Designing a minibinder for a surface-adhesin protein E-like domain

This site poses a mixed chemical problem: it offers a strand with backbone groups free to hydrogen-bond, nonpolar side chains to cover, and positively charged lysines and arginines. It belongs to a surface-adhesin protein E-like domain-containing protein from Chromobacteriaceae. Every structure and outcome here reflects a prediction model's view of the interface, not a laboratory measurement.

Target sequence: MKTRISLLLALLSLPAMAAEPDWGVYQQGSALELAMDRNSIWVEKDGLVHFVNQERFSERQYDKATDIKYFIRRTSGYASCSKQQYTFVGFEYADKRGRQLYSTMFPVQRFAWKWQSVEQGSVADTMLQVVCYLAKSAPHKKPE

Starting binder, 88 residues: GPSREEIREAIDYALEQAEEAIARALAALRAAARARGDDDDDDDDDDEGRFVVEPSLEVDDEGVTLSIRVSNVDTGDEIEPVIRVSLQ

The predicted pose of the binder on its target:
């Protein structure tokens, strides 16, 4: 009883901490660096793959809708490796030091997701190839 | 009851209406921060303030309700606009 209570209290008292991102740069251009958070890759029961993509811009960007200036956009989404499609389900903006300025996740159920196909050789195709490679070679356990 | 296509269209419409509601909420939170003198735009480094937008979607036979909690992390202020789209 006492040992189990202490273990439960320790587990319950642990702060909810996000895993540190593990950015792997997969494309570098003069205007834009693309990276994938390797710690964000997990495979759902139906085979869809979760991912978080990061766009680091060399020049300040502006989102008129939120009136936010940013250098980094991180976009979370799901990929279908079998269908070669992806969808985005949330995003955040960050300053040039990576400090989060804005974040949101759309609470949209799967049936309402808007899937996008990739054109062979496009930037989105490269992103999808990276996601699907990581899902096969180094998937993580889904948090929670 | 409503079809999946009707629900999808209502969700899309709610999300489209949400953009302006979020923009107004952010503007109000920025104005409140300036009134406090805490996280104010006079400090013109890259410090835009920090915001979290937490939408919550409920779907029932009568419609779609989108509640959006818009929070300023630095001040603790928040505003929660609500968008209702009828399916009846």
């Amino acid at each position: 009883m006492k040992t189990r209570i202490s273990l439960l209290l320790a587990l319950l008292s642990l702060p909810a901490m996000a895993a540190e991102p593990d950015w792997g740069v997969y494309q570098q251009g003069s205007a834009l660096e693309l990276a994938m958070d390797r710690n964000s890759i997990w495979v759902e029961k139906d085979g869809l793959v979760h991912f978080v993509n990061q766009e680091r811009f060399s020049e300040r960007q502006y989102d008129k809708a939120t009136d936010i200036k940013y250098f980094i956009r991180r976009t979370s989404g799901y990929a279908s490796c079998s269908k070669q499609q992806y969808t985005f389900v949330g995003f955040e903006y960050a300053d040039k030091r990576g400090r989060q300025l804005y974040s949101t996740m759309f609470p949209v159920q799967r049936f309402a997701w808007k899937w996008q196909s990739v054109e062979q050789g496009s930037v989105a195709d490269t992103m999808l190839q990276v996601v699907c490679y990581l899902a096969k070679s180094a998937p993580h356990k889904k948090p929670e | 009851g409503p079809s999946r296509e009707e629900i999808r269209e209502a969700i899309d419409y709610a999300l489209e209406q949400a953009e302006e509601a979020i923009a107004r909420a952010l503007a109000a939170l920025r104005a409140a921060a300036r009134a406090r003198g805490d996280d104010d735009d006079d400090d013109d480094d890259d410090d835009e303030g920090r915001f979290v937008v937490e939408p919550s979607l409920e779907v029932d036979d009568e419609g779609v309700t989108l509640s959006i909690r818009v929070s300023n992390v630095d001040t603790g202020d928040e505003i929660e606009p609500v968008i209702r789209v009828s399916l009846q």

Every swap is in the binder. Each design is made from the best design so far and compared with it.

Problem. Arginine 50 to glutamine comes with phenylalanine 51 to tyrosine. Arg50, in a loop, lies against the target's like-charged Arg99, and Phe51, in the first strand, pairs its backbone with target Leu101 and Ser103. Where is this design predicted to land?

Solution. Below the starting design. Gln50 only grazes target Gln100 and Leu101, while Tyr51 keeps the pairing. The lost Arg99 contact or the added hydroxyl could be responsible, but the swaps cannot be separated.

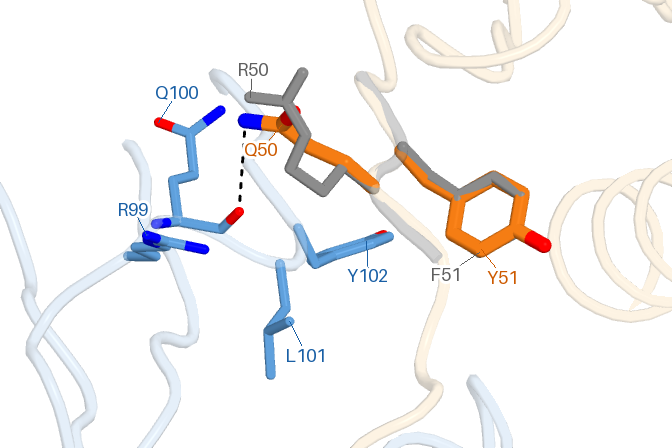
Arginine 50 to glutamine and phenylalanine 51 to tyrosine near target Arg99, Gln100, Leu101 and Tyr102, with old side chains gray, new ones orange and target residues blue. The close-ups each come from a single predicted structure, whose polar contacts are dashed; the discussion ignores those that don't recur across predictions.

Problem. Phenylalanine 51 to leucine alters that same strand residue, paired with target Leu101 and Ser103. Is it worth pursuing for binding?

Solution. No, it is predicted to bind far worse. The model cannot place the binder reliably, so contacts offer no explanation. Perhaps leucine lacks support that the flat ring provides.

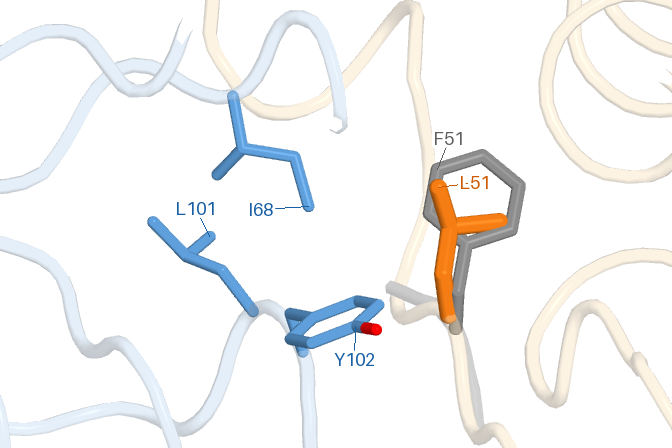
Phenylalanine 51 to leucine, with target Ile68, Leu101 and Tyr102.

Problem. Proline 55 to glutamine changes a first-strand residue resting against target Met105 and Pro107. Is this design expected to be a poorer binder?

Solution. No, a better one, and the swap is kept. Gln55 hydrogen-bonds to target Thr104 and the Met105 backbone while still touching Pro107. Elsewhere, binder Leu26, Asp45 and Arg50 gain contacts with target Tyr102, Arg60 and Gln100, respectively. Glutamine's long polar side chain probably reaches partners that proline cannot.

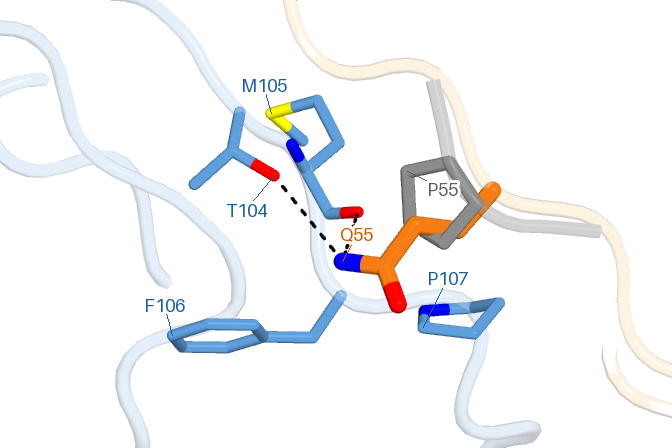
Proline 55 to glutamine, with target Thr104, Met105, Phe106 and Pro107.

Problem. Glutamate 19 to glutamine removes a charge from the first helix, where it brushes target Ala65. Is predicted binding improved or set back?

Solution. Neither, and Glu19 stays. Gln19 makes the same faint contact, and the alanine presumably has little use for either side chain.

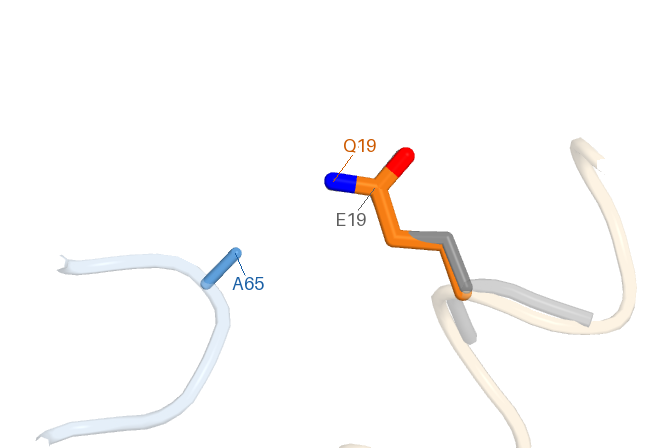
Glutamate 19 to glutamine, with target Ala65.

Problem. Phenylalanine 51 to methionine puts a flexible side chain on the residue paired with target Leu101 and Ser103. Where does the prediction place it?

Solution. Far below the best design so far. The pairing survives, though binder Arg50 loses contact with Leu101. Taken with leucine, this suggests that a nonpolar side chain is not enough and the ring's shape matters.

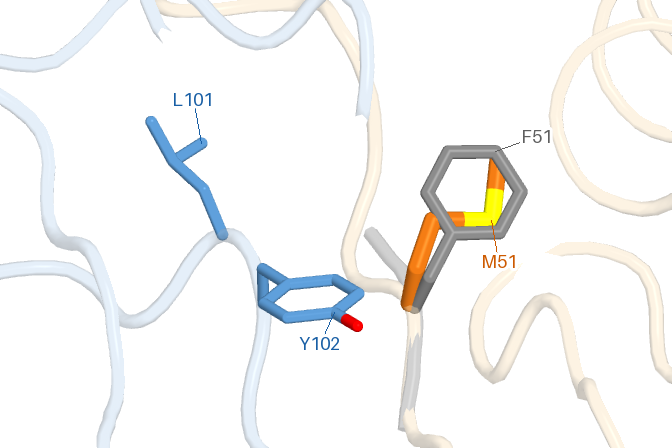
Phenylalanine 51 to methionine, with target Leu101 and Tyr102.

Problem. Aspartate 12 to glutamate lengthens a first-helix side chain that forms a salt bridge with target Lys114. Is it worth pursuing?

Solution. Not for predicted binding, which is about unchanged, so Asp12 stays. Glu12 keeps the bridge and also leans against the lysine. Either acid apparently reaches this flexible partner.

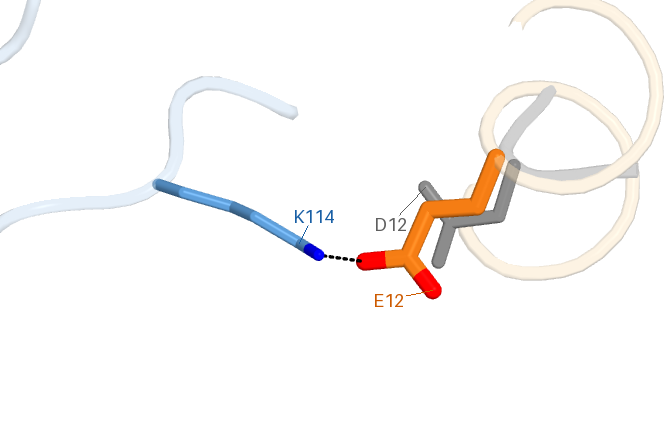
Aspartate 12 to glutamate, with target Lys114.

Problem. Arginine 8 to leucine replaces a first-helix residue that hydrogen-bonds to the backbone of target Phe111. Does the model see a poorer binder?

Solution. No, a better one, and Leu8 is carried forward. It nestles against Phe111 and Ala112 in a target helix. Binder Arg4 takes over the hydrogen bond, although it and Ile7 lose their side-chain contact with Phe111, and binder Glu48 meets target Lys69. Leucine likely suits this nonpolar patch better than a charged group does.

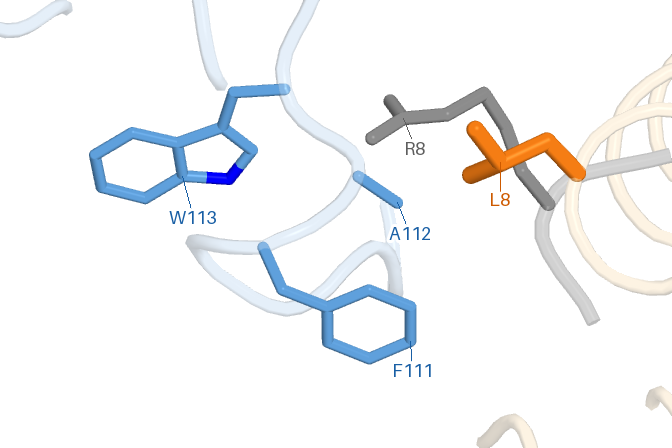
Arginine 8 to leucine, with target Phe111, Ala112 and Trp113.

Problem. Aspartate 44 to glutamate alters a loop residue with no lasting hold on the target. Is the computed result an improvement or a regression?

Solution. Neither, so Asp44 stays. The binder shifts position and its Glu48 leaves target Lys69, but Glu44 finds no regular partner, which may explain the tie.

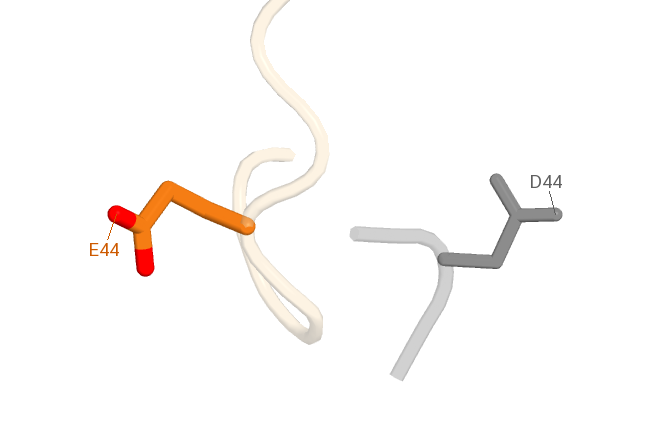
Aspartate 44 to glutamate, with the old binder overlaid on the new pose and no target residue near enough to draw.

Problem. Glutamine 55 to valine changes the strand residue that now hydrogen-bonds to target Thr104 and touches Pro107. Where does its predicted binding fall?

Solution. Far below the best design so far. Val55 touches target Phe106 and, along with binder Val53, pairs with the Met105 backbone, while binder Leu57 reaches target Val108. But position 55 loses its Thr104 bond, binder Leu15 leaves target Pro107 and Val108, and binder Arg30 no longer rests against target Asp67. Extra strand pairing apparently cannot repay these losses.

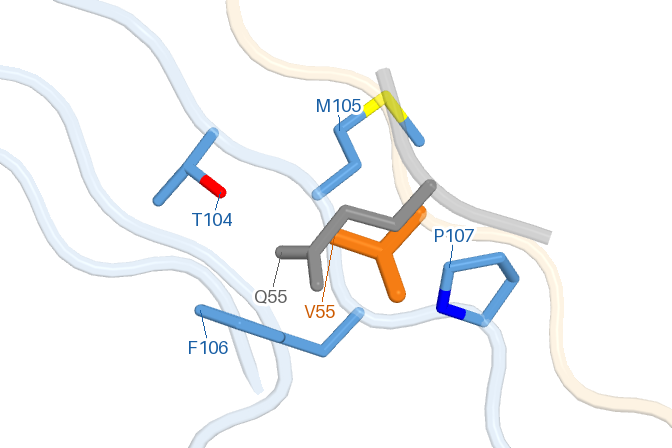
Glutamine 55 to valine, with target Thr104, Met105, Phe106 and Pro107.

Problem. Serine 56 to valine affects the next strand residue, which skims target Pro107. Does the prediction make it worth pursuing?

Solution. Not for binding, which is computed to be about the same, so Ser56 stays. Val56 also just skims the proline, probably too lightly to matter, and binder Glu48 loses target Lys69.

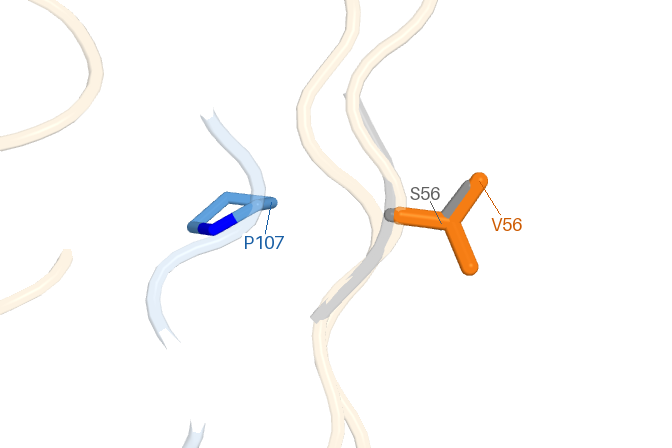
Serine 56 to valine, with target Pro107.

Problem. Glutamine 55 to threonine puts a shorter polar residue where glutamine meets target Thr104 and Pro107. Is this a poorer binder in the model?

Solution. Yes, far poorer. Thr55 hydrogen-bonds to the target's Met105 backbone and touches Pro107, but neither it nor the backbone of binder Val53 now bonds to Thr104. New contacts from binder Ile7 to target Phe111 and Leu57 to Val108 do not compensate. Like valine, threonine is short and branched near the backbone, so glutamine's reach seems to matter beyond polarity alone.

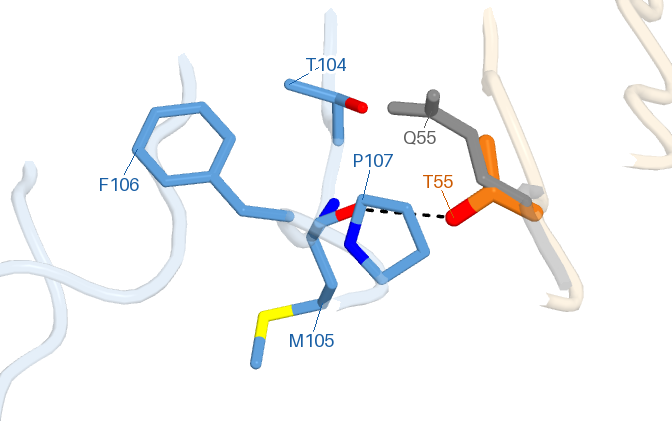
Glutamine 55 to threonine, with target Thr104, Met105, Phe106 and Pro107.

Problem. Leucine 15 to methionine comes with leucine 57 to methionine. Leu15, in the first helix, touches target Pro107 and Val108, and Leu57, in the first strand, touches Pro107. Is predicted binding improved or set back?

Solution. Improved, and both swaps are kept. Both methionines preserve those contacts, and Met15 adds target Phe106, though binder Asp45 and Glu48 lose target Arg60 and Lys69, respectively. Longer, flexible side chains may mold better to this nonpolar loop, but neither swap can be credited alone.

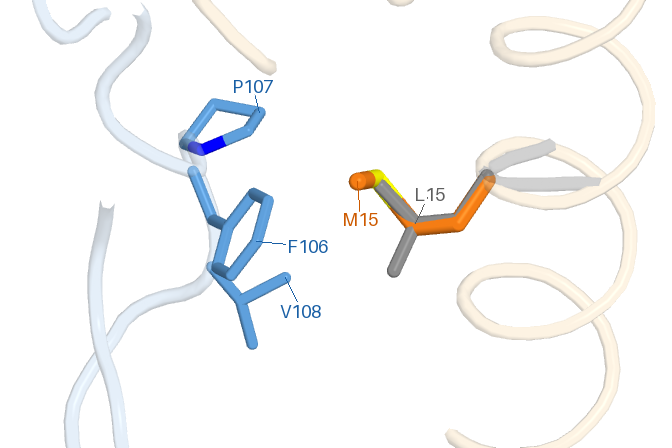
Leucine 15 to methionine, with target Phe106, Pro107 and Val108 and the old binder overlaid on the new pose.

Problem. Aspartate 45 to glutamate comes with glycine 49 to glutamine, both in a loop. Asp45 now forms a salt bridge with target Lys69, and Gly49 grazes target Leu101. Where is this design predicted to land?

Solution. On par with the best design so far, and neither swap is kept. Glu45 bridges to target Arg60 instead, while Gln49 still only grazes Leu101. One ion pair plausibly stands in for the other.

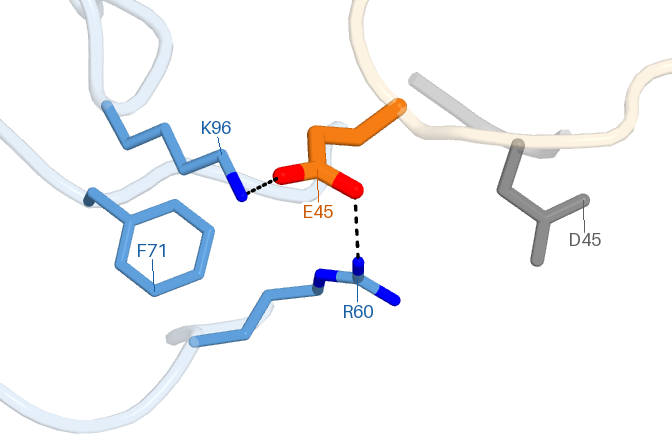
Aspartate 45 to glutamate, with target Arg60, Phe71 and Lys96 and the old binder overlaid on the new pose.

Problem. Glutamate 62 to threonine neutralizes a loop residue without a regular target partner. Is it worth pursuing?

Solution. Not for predicted binding, which holds level, so Glu62 stays. Thr62 has no regular partner either, suggesting that the position lies outside the interface.

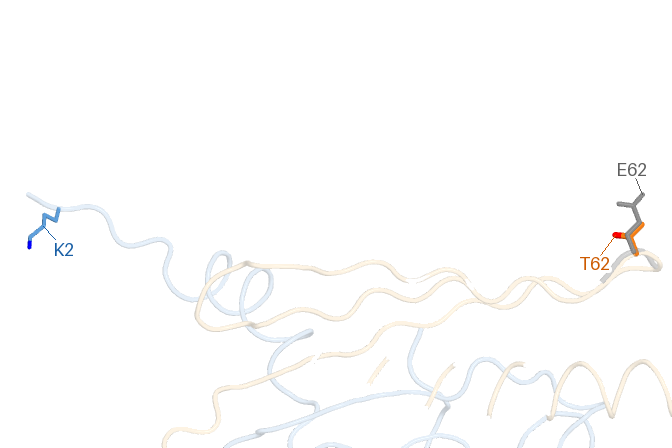
Glutamate 62 to threonine, with target Lys2.

Problem. Aspartate 61 to threonine changes the neighboring loop residue, also without a persistent target contact. Is a poorer binder expected?

Solution. No, an equivalent one, and Asp61 stays. Thr61 forms no lasting contact, so this charge seems dispensable too.

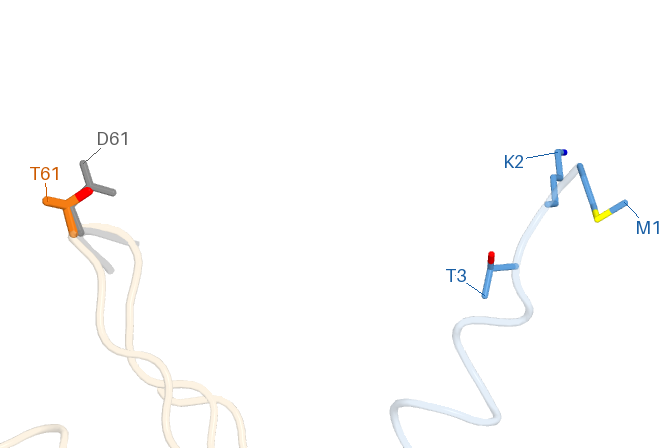
Aspartate 61 to threonine, with target Met1, Lys2 and Thr3.

Problem. Alanine 23 to leucine comes with aspartate 60 to threonine. Ala23, in the first helix, brushes target Ala65, while Asp60, in the first strand, has no consistent partner. Does the model find an improvement or a regression?

Solution. Neither, and both swaps are set aside. Leu23 reaches target Thr66, and Thr60 remains unengaged. Binder Leu26 already touches Thr66, so further contact may add little.

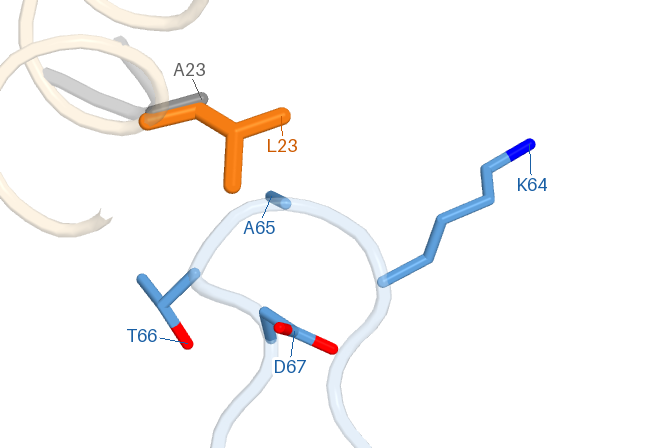
Alanine 23 to leucine, with target Lys64, Ala65, Thr66 and Asp67.

The best design overall carries arginine 8 to leucine, leucine 15 to methionine, proline 55 to glutamine and leucine 57 to methionine. It is predicted to bind far better than the start, with a confidently modelled interface.

Final sequence: GPSREEILEAIDYAMEQAEEAIARALAALRAAARARGDDDDDDDDDDEGRFVVEQSMEVDDEGVTLSIRVSNVDTGDEIEPVIRVSLQ

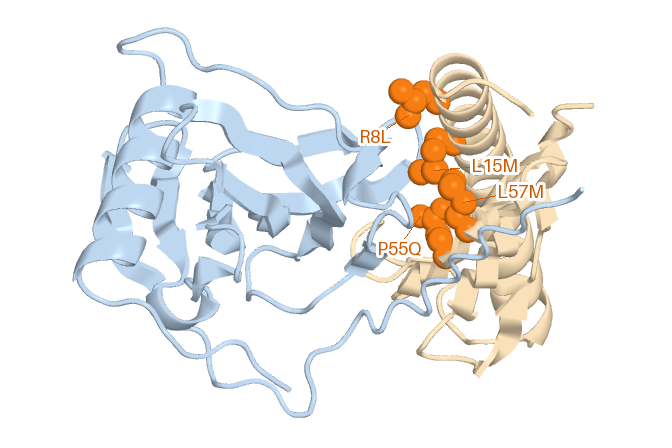
The final complex, with the target pale blue, the binder pale orange and side chains that differ from the start as orange spheres.

The predictions favor a binder strand that pairs with target Leu101 and Ser103 through Phe51 and Val53, then offers the long polar Gln55 to target Thr104. They favor nonpolar cover beyond that strand: binder Met15, Met57 and Leu66 around target Pro107, and Leu8 and Ile11 against target Phe111. In the final model, binder Arg4 bonds to the target backbone at Phe111 and Arg30 to the backbone at Thr66 and Asp67, while Leu26 touches target Thr66 and Tyr102. Either acid serves at binder position 12, opposite target Lys114, and the swaps tried in the acidic loop and at positions 60 to 62 make little predicted difference. The predictions argue most strongly against replacing the ring at position 51 with leucine or methionine, and against short, branched side chains at position 55.